# A nanobody against a putative pterin-4-alpha-carbinolamine dehydratase

The target is a putative pterin-4-alpha-carbinolamine dehydratase from Pseudomonadota. The site spans a helical face, the loop after it and neighbouring strands.

Target sequence: MTDLIHQSCKPLASGTPALPDSNITTLLQQLHDDWSVQQQPPELLRSFRFKNYYQTMAFVNALAWIAHQEDHHPELEVSYNRCVVHFSTHSIGGISENDFICAAKTDALLATPTEQVKTES

Starting nanobody: QVQLQESGGGLVQAGGSLRLSCAASGFTVSFGPMGWYRQAPGKEREFVAAIHPNGRTEYADSVKGRFTISRDNAKNTVYLQMNSLKPEDTAVYYCAAEEIRTYGNILYWGQGTQVTVSS

Predicted complex (target, then binder):
């Protein structure tokens, strides 16, 4: 299985089926502990907690940049110190590999936030 | 409807072993955190072990090295292998499943299975 963080989201061909449960289970193994799957509606979710609103919004803006680059965006619930990230692929009525690719890249934002804004050659 | 059914409890001598099972229906055991909690008479329910969707496990300090949580995705079942049992492990053991929802987390509980460790 290819490392998710090194992949890019791809346009889905017409008629692409949503990922079956067994594939979702396998792909969850590549993500942080806190990702889970809601089944109705089908979504890949993680709740993120922060110290304050500044840190919360810094994360939200970084995630927005990833979503823009991948042309695949989550729905977000944002409060003072919390962001719940919801990935799904509405065009197929379920969860796709693109949702997992973006989730993996989202996980990378939390490793070292200061280092992530420090773009290196 | 989500249902969790524990089994495998019973009476065992100190130093012995038991394996608890938690069969789930209406919930895929690999899609959210699954865990075991226990409650001794007169005490609050306490965390024992958890397995996360990615397969990583956590344990309470009091059971580390003696208890192992695992799951079988094909059977949609979570297990707790309890070794080197002590009288203080005597409790009702509950299986729990956590589902993250848009407006907060939902916890589902089984009915519990009694584990009694005699000295």
């Amino acid at each position: 299985m290819t490392d998710l963080i090194h992949q890019s989201c791809k346009p889905l061909a017409s008629g692409t089926p949503a990922l079956p449960d067994s594939n979702i289970t396998t792909l969850l193994q590549q993500l942080h502990d806190d990702w889970s799957v809601q089944q109705q509606p089908p979504e890949l979710l993680r709740s993120f907690r922060f110290k304050n609103y500044y840190q919360t919004m810094a994360f939200v803006n970084a995630l927005a940049w990833i979503a823009h680059q991948e042309d695949h965006h989550p729905e977000l619930e944002v409060s003072y110190n919390r962001c719940v990230v919801h990935f799904s692929t509405h065009s197929i009525g379920g969860i796709s590999e693109n949702d997992f690719i973006c989730a993996a890249k989202t996980d990378a934002l939390l490793a070292t936030p200061t280092e992530q804004v420090k773009t290196e050659s | 409807q989500v249902q969790l059914q524990e089994s495998g409890g019973g009476l065992v001598q100190a130093g012995g072993s038991l394996r608890l099972s938690c069969a789930a229906s209406g919930f895929t055991v690999s899609f959210g955190p699954m865990g075991w909690y226990r409650q001794a008479p007169g005490k609050e329910r306490e965390f024992v072990a958890a397995i996360h969707p990615n397969g990583r496990t956590e344990y309470a300090d009091s059971v580390k090295g003696r208890f192992t949580i695992s799951r079988d995705n094909a059977k949609n079942t979570v297990y707790l292998q309890m070794n080197s049992l002590k009288p203080e492990d005597t409790a009702v053991y509950y299986c729990a499943a956590e589902e993250i929802r848009t407006y907060g987390n939902i916890l589902y509980w089984g009915q519990g299975t009694q584990v009694t460790v005699s000295s």

Nothing here is measured: both structures and outcomes are computed predictions. Numbering runs sequentially along each chain and follows no antibody scheme. Each step makes substitutions in the binder and is compared with the baseline, the best design so far.

## CDR1 at the helix, CDR3 at the strands

Q: Are F27H and F31N together neutral for binding?

A: No, they are predicted to be very detrimental. Binder F27 only grazes target Q39, but F31 rests against target D21, I24, V37 and Q39 and forms a backbone hydrogen bond with V37. The variant has no reliable pose, plausibly because a small amide cannot replace the F31 ring.

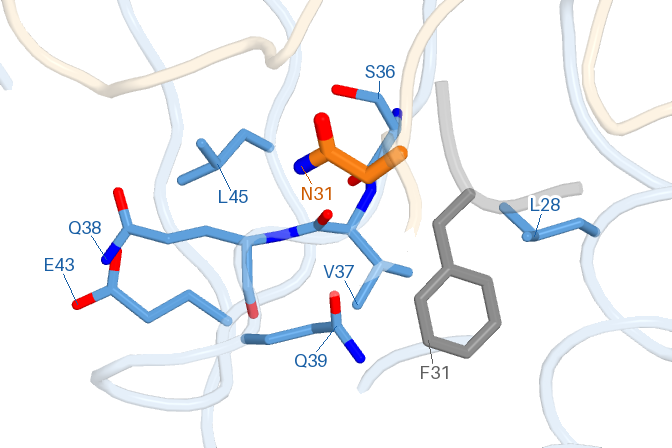
F31N overlaid on the baseline pose, with the old side chain gray, the new one orange and target residues, including L28, V37 and Q39, blue. Here and below, any dashes link polar atoms that lie close in one sampled model; the description keeps to bonds found in a majority of the models.

Q: Does F31K with I100L impair binding?

A: Yes, predicted binding is severely impaired. In the baseline, binder I100 lies against target L45. The variant cannot be placed with confidence, and swapping the F31 ring for a charged chain seems the harsher substitution.

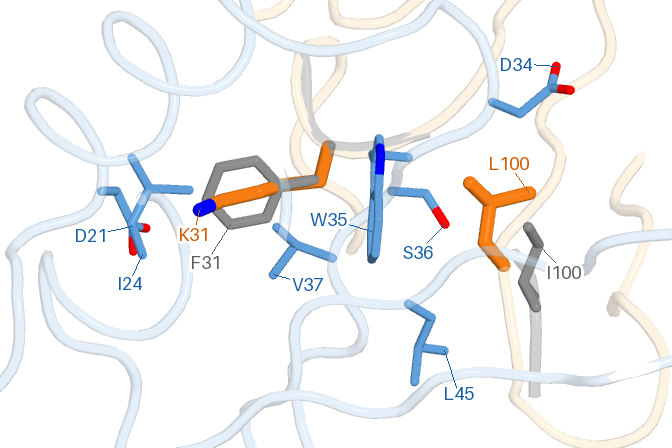
F31K and I100L on the baseline pose, with target I24, V37 and L45.

Q: What would you expect T28H with F31Q to do to binding strength?

A: Probably weaken it greatly. Binder T28 hydrogen-bonds to target Q39, which F31 also contacts. No dependable pose emerges, and either substitution could be responsible.

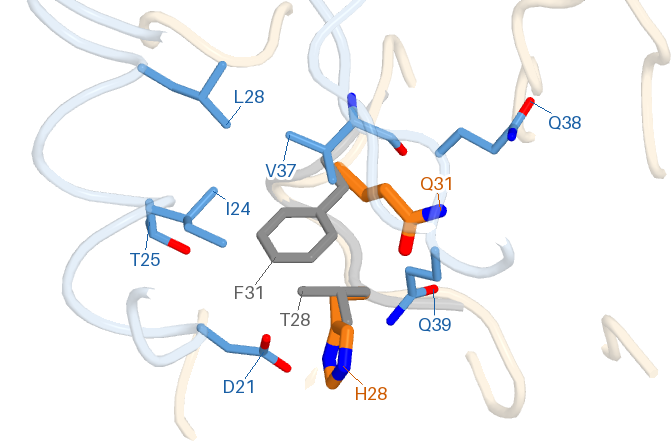
T28H and F31Q on the baseline pose, with target D21, I24 and Q39.

Q: Is binding diminished in the variant with S30R and G32Q?

A: Yes, it is predicted to fall sharply. Binder S30 hydrogen-bonds to target T25, while G32 skims target S36. Longer side chains may crowd this region, but their placement is uncertain.

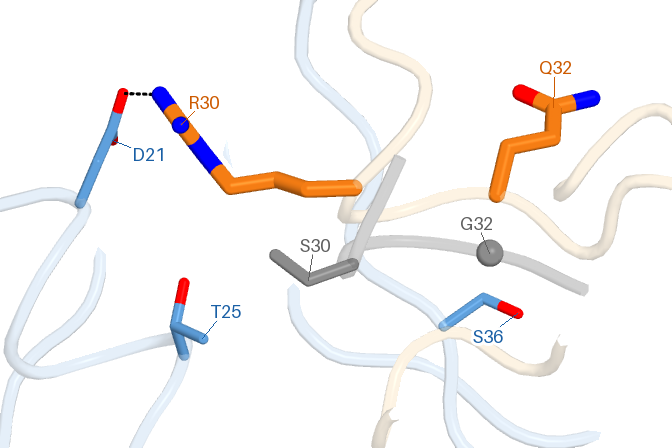
S30R and G32Q with target D21, T25 and S36.

Q: Claim: T28I with I100L makes a better binder than the baseline. Agree or disagree?

A: Agree, it is predicted to bind better, and both substitutions are carried forward. Binder I28 trades the hydrogen bond to target Q39 for packing against D21 and Q39. Binder L100 keeps target L45 and also reaches R46. Broader packing may explain the gain, though neither substitution is tested alone.

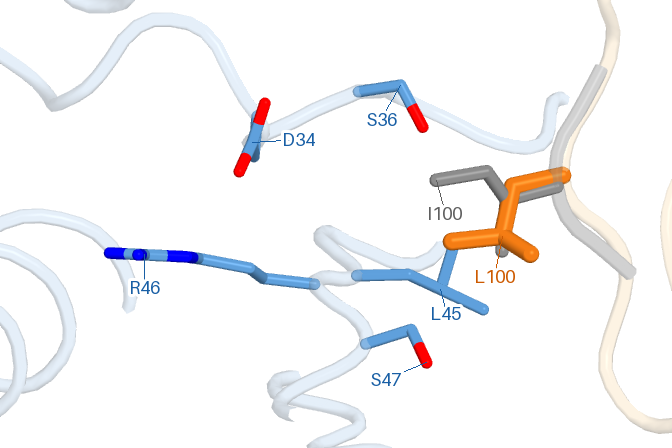
I100L with target L45, R46 and S47.

## CDR2 and the target loop

Q: Is F27V with P53V a neutral change?

A: No, it is computed to be highly detrimental. Binder F27 hardly meets the target, whereas P53 nestles against target L28 and S36. The variant finds no convincing pose, perhaps because proline's rigid ring helps shape CDR2.

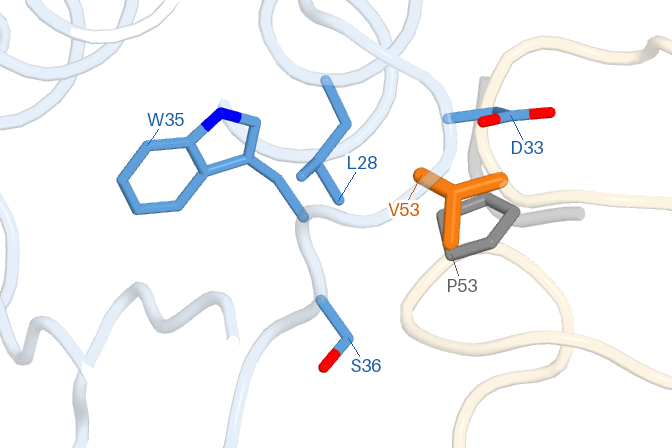
P53V with target L28, D33, W35 and S36.

Q: Do G26Q and N54Y impair binding?

A: Yes, modelled binding suffers badly. Binder G26 only brushes target Q39, but N54 fits against target Q29 and D33 and hydrogen-bonds to the L31 backbone. Tyrosine may be too large for that role, though the new pose is unresolved.

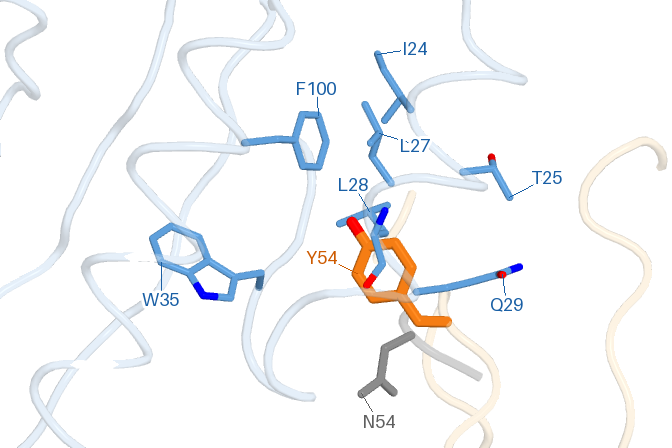
N54Y on the baseline pose, with target T25, L28 and Q29.

Q: What, if anything, should I28A with R56K do to binding?

A: It is expected to weaken it greatly. Binder K56 retains the packing and salt bridge that arginine makes with target D33. Binder A28 loses target D21 and scarcely reaches Q39, so the shortened side chain is the likelier cause.

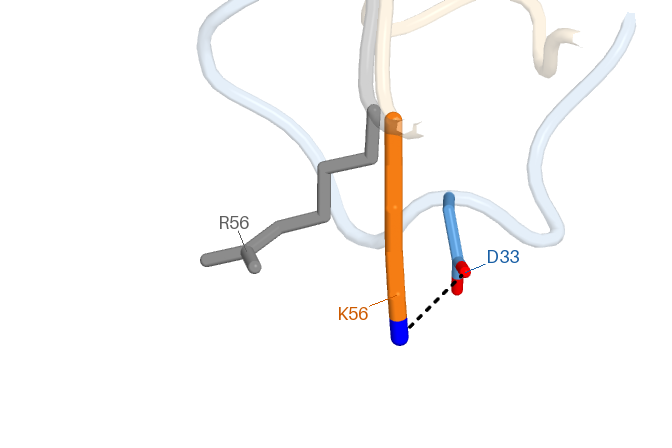
R56K with target D33.

Q: Is binding diminished with N54D and R56K?

A: Yes, it is heavily diminished in the prediction, with no trustworthy pose. Unlike binder N54, aspartate has no side-chain hydrogen to donate to the target L31 backbone. It also brings negative charge near target D33, and either effect could contribute.

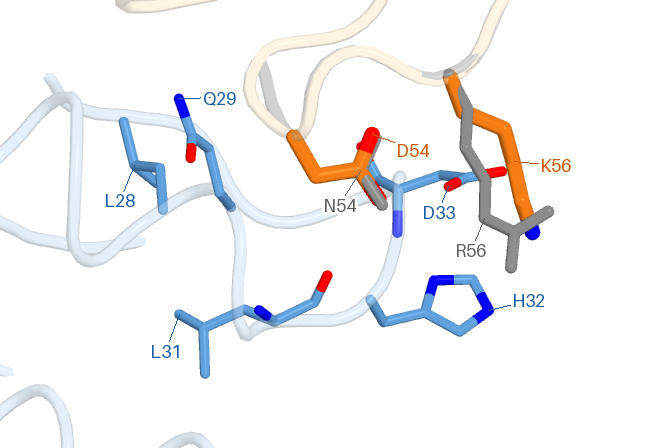
N54D and R56K on the baseline pose, with target Q29, L31 and D33.

## The centre and rim of the site

Q: Claim: F27Y with Y103Q binds better than the baseline. Agree or disagree?

A: Disagree; predicted binding is about equal, so the baseline stays. Either ring at binder position 27 just grazes target Q39. Binder position 103 goes from no steady contact to a light touch on target R82, suggesting that both positions are peripheral.

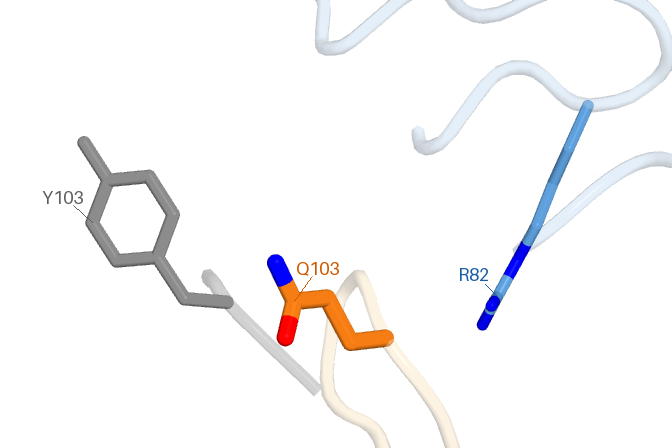
Y103Q with target R82, the old binder overlaid on the new pose.

Q: Are F31T and P53W neutral as far as binding goes?

A: No, the predicted harm is large, and the pose is uncertain. Threonine offers target I24 and V37 less nonpolar surface, while tryptophan may overfill the space by target L28 and S36.

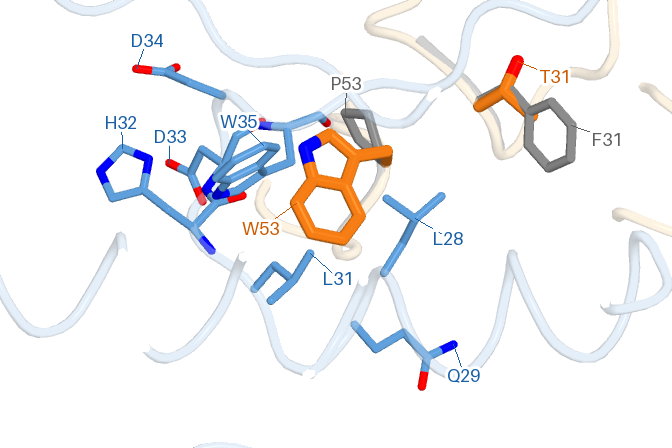
F31T and P53W on the baseline pose, with target L28, D33 and W35.

Q: Does F31V with Y103V impair binding?

A: Yes, computed binding is greatly impaired, with no reliable placement. Binder Y103 has no steady target contact, so suspicion falls on position 31. Valine is nonpolar but probably too short to span target I24 and V37.

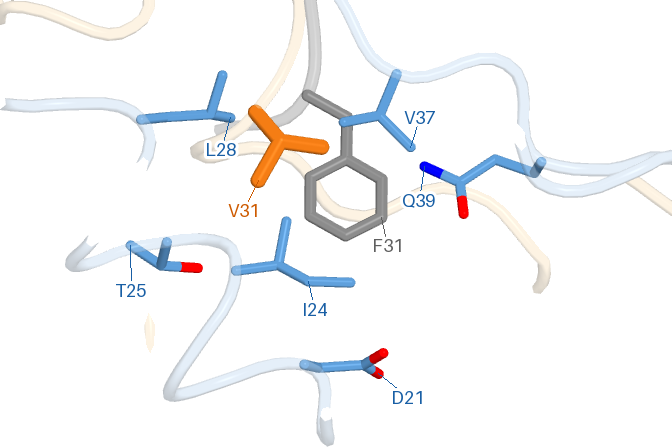
F31V with target I24, L28 and V37.

Q: How would you expect F31I with T102Y to affect binding?

A: The prediction is much weaker binding, without a settled pose. Isoleucine lacks the flat face of binder F31. Tyrosine also adds bulk where binder T102 lightly touches target E77 and H86, so the cause is ambiguous.

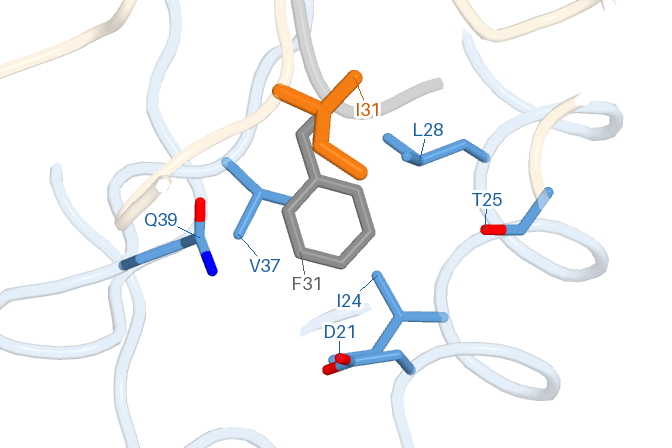
F31I on the baseline pose, with target I24, V37 and Q39.

Q: Is binding diminished in the variant with G26L and N54H?

A: Yes, predicted binding drops steeply and the pose is unclear. Histidine can donate a hydrogen bond, but its ring may not meet the target L31 backbone as binder N54 does. Losing the flexible binder G26 near target Q39 could also matter.

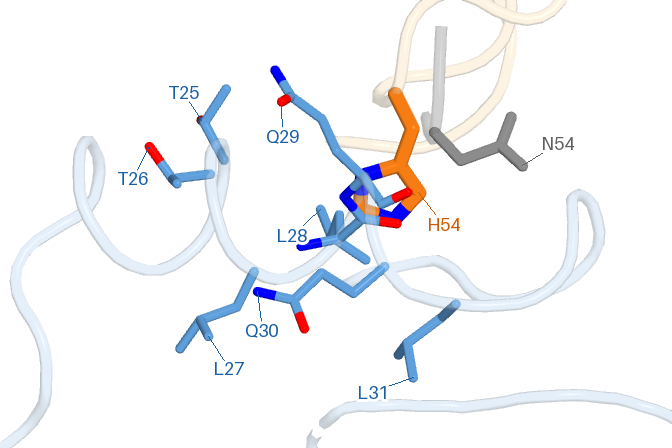
N54H on the baseline pose, with target L28, Q29 and L31.

## Polar contacts and neighbouring packing

Q: Claim: S30N with T102S improves on the baseline. Agree or disagree?

A: Disagree; it is predicted to bind far worse. Binder N30 keeps serine's packing and hydrogen bond with target T25. Binder S102 replaces glancing contacts with a hydrogen bond to target E77 and another, from its backbone, to R82. These contacts do not explain the loss.

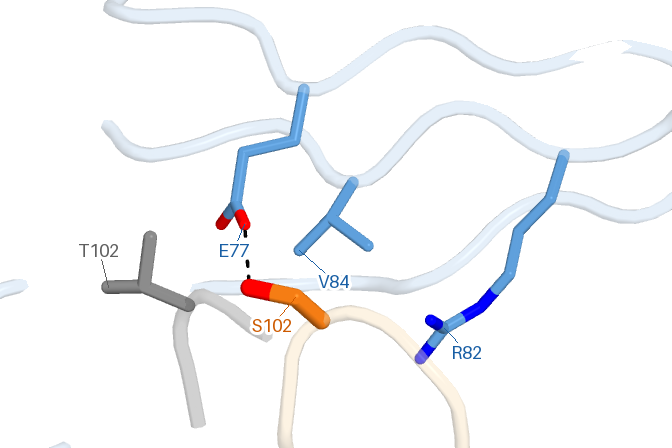
T102S with target E77, R82 and V84, the old binder overlaid on the new pose.

Q: Is G32K with R56K a neutral change?

A: No, it is predicted to be beneficial, and both substitutions join the baseline. Binder K32 skims target S36, as glycine does, and also V37. Binder K56 stays against target D33 but lacks the salt bridge, while the binder I28 backbone gains a hydrogen bond to target Q39. CDR1 may settle more favourably, but neither lysine can be credited alone.

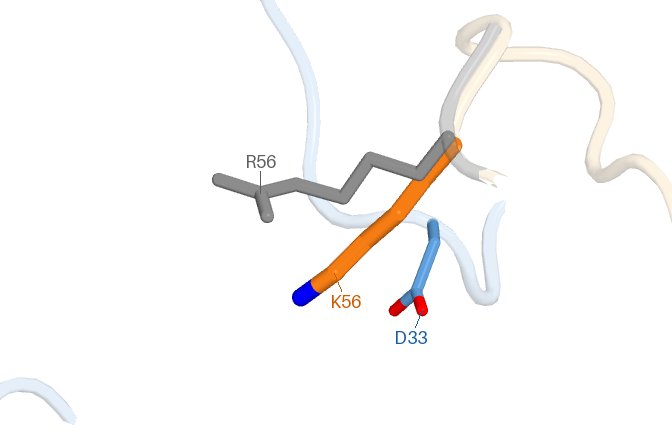
R56K beside target D33.

Q: Do L100I and I106E impair binding?

A: No, predicted binding is left about intact, and the baseline stays. Binder position 100 keeps target L45 and R46 and exchanges S47 for V84, suggesting that either branched side chain serves in this design. Binder position 106 makes no steady contact before or after.

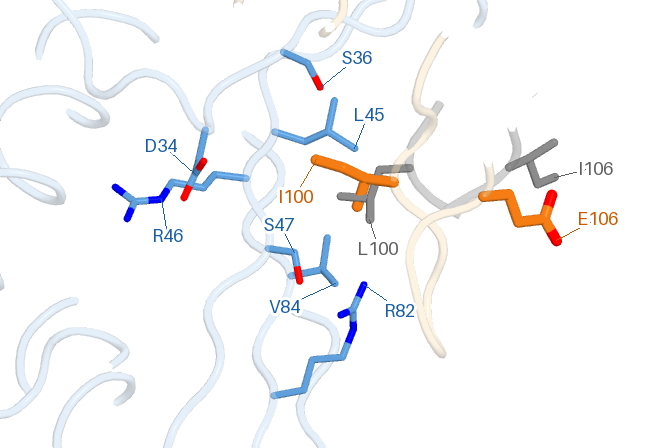
L100I and I106E with target L45, R46, S47 and V84.

Q: What would you expect from F31I with L100Y?

A: Much weaker binding is predicted, with no dependable pose. In this baseline, binder F31 also packs against target L28, a broad patch that isoleucine may cover poorly. Tyrosine may in turn be too bulky beside target L45, R46 and S47.

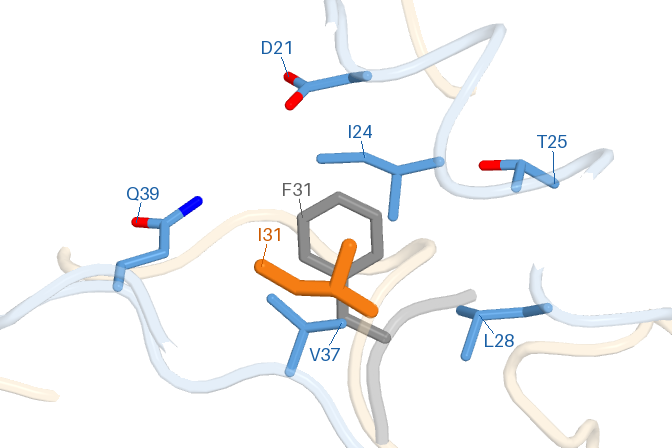
F31I with target D21, I24, L28 and V37.

Q: Is binding diminished with F31L and T102V?

A: Yes, modelled binding is greatly diminished, and the variant cannot be placed reliably. Leucine keeps the nonpolar character of binder F31 but not its shape. Valine lacks the hydroxyl that lets binder T102 hydrogen-bond to target E77 in this baseline, so both may contribute.

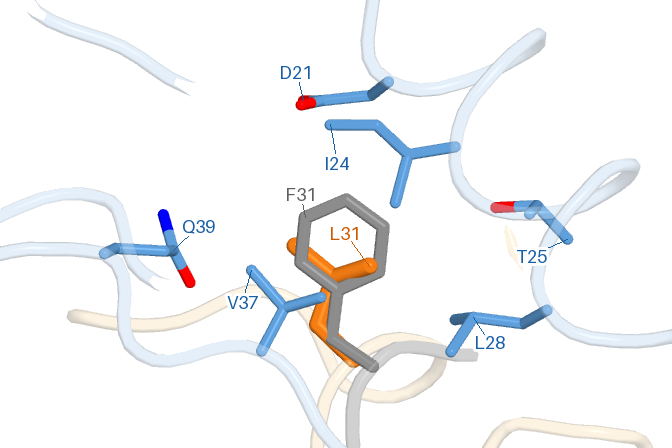
F31L with target I24, L28, V37 and Q39.

## The whole interface

The best design carries T28I, G32K, R56K and I100L. It has a confidently modelled interface and is predicted to bind far better than the start.

Final sequence: QVQLQESGGGLVQAGGSLRLSCAASGFIVSFKPMGWYRQAPGKEREFVAAIHPNGKTEYADSVKGRFTISRDNAKNTVYLQMNSLKPEDTAVYYCAAEELRTYGNILYWGQGTQVTVSS

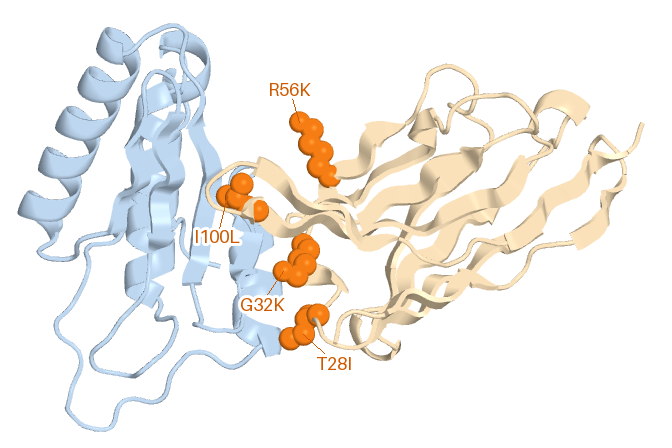
The final complex, with the target pale blue, the binder pale orange and side chains that differ from the start as orange spheres.

In CDR1, the predictions favour phenylalanine at binder position 31, covering target I24, L28 and V37 and pairing with the V37 backbone. Every variant that replaces it fares far worse, although each carries a second substitution. They also favour isoleucine at 28, against target D21 and Q39, and keeping the small, polar S30 at target T25.

In CDR2, the favoured design keeps H52 against target D33, P53 against target L28 and S36, and the neutral amide of N54 at the target L31 backbone. Lysines at binder positions 32 and 56 are favoured as a pair, and a salt bridge to target D33 appears dispensable.

In CDR3, leucine or isoleucine at 100 suits target L45 and R46, while T102 supplies hydrogen bonds to target E77 and R82. Binder positions 103 and 106 appear more permissive.

The predictions argue against aliphatic or polar replacements for binder F31, alanine at 28, larger residues at 30 or 53, and a ring or negative charge at 54.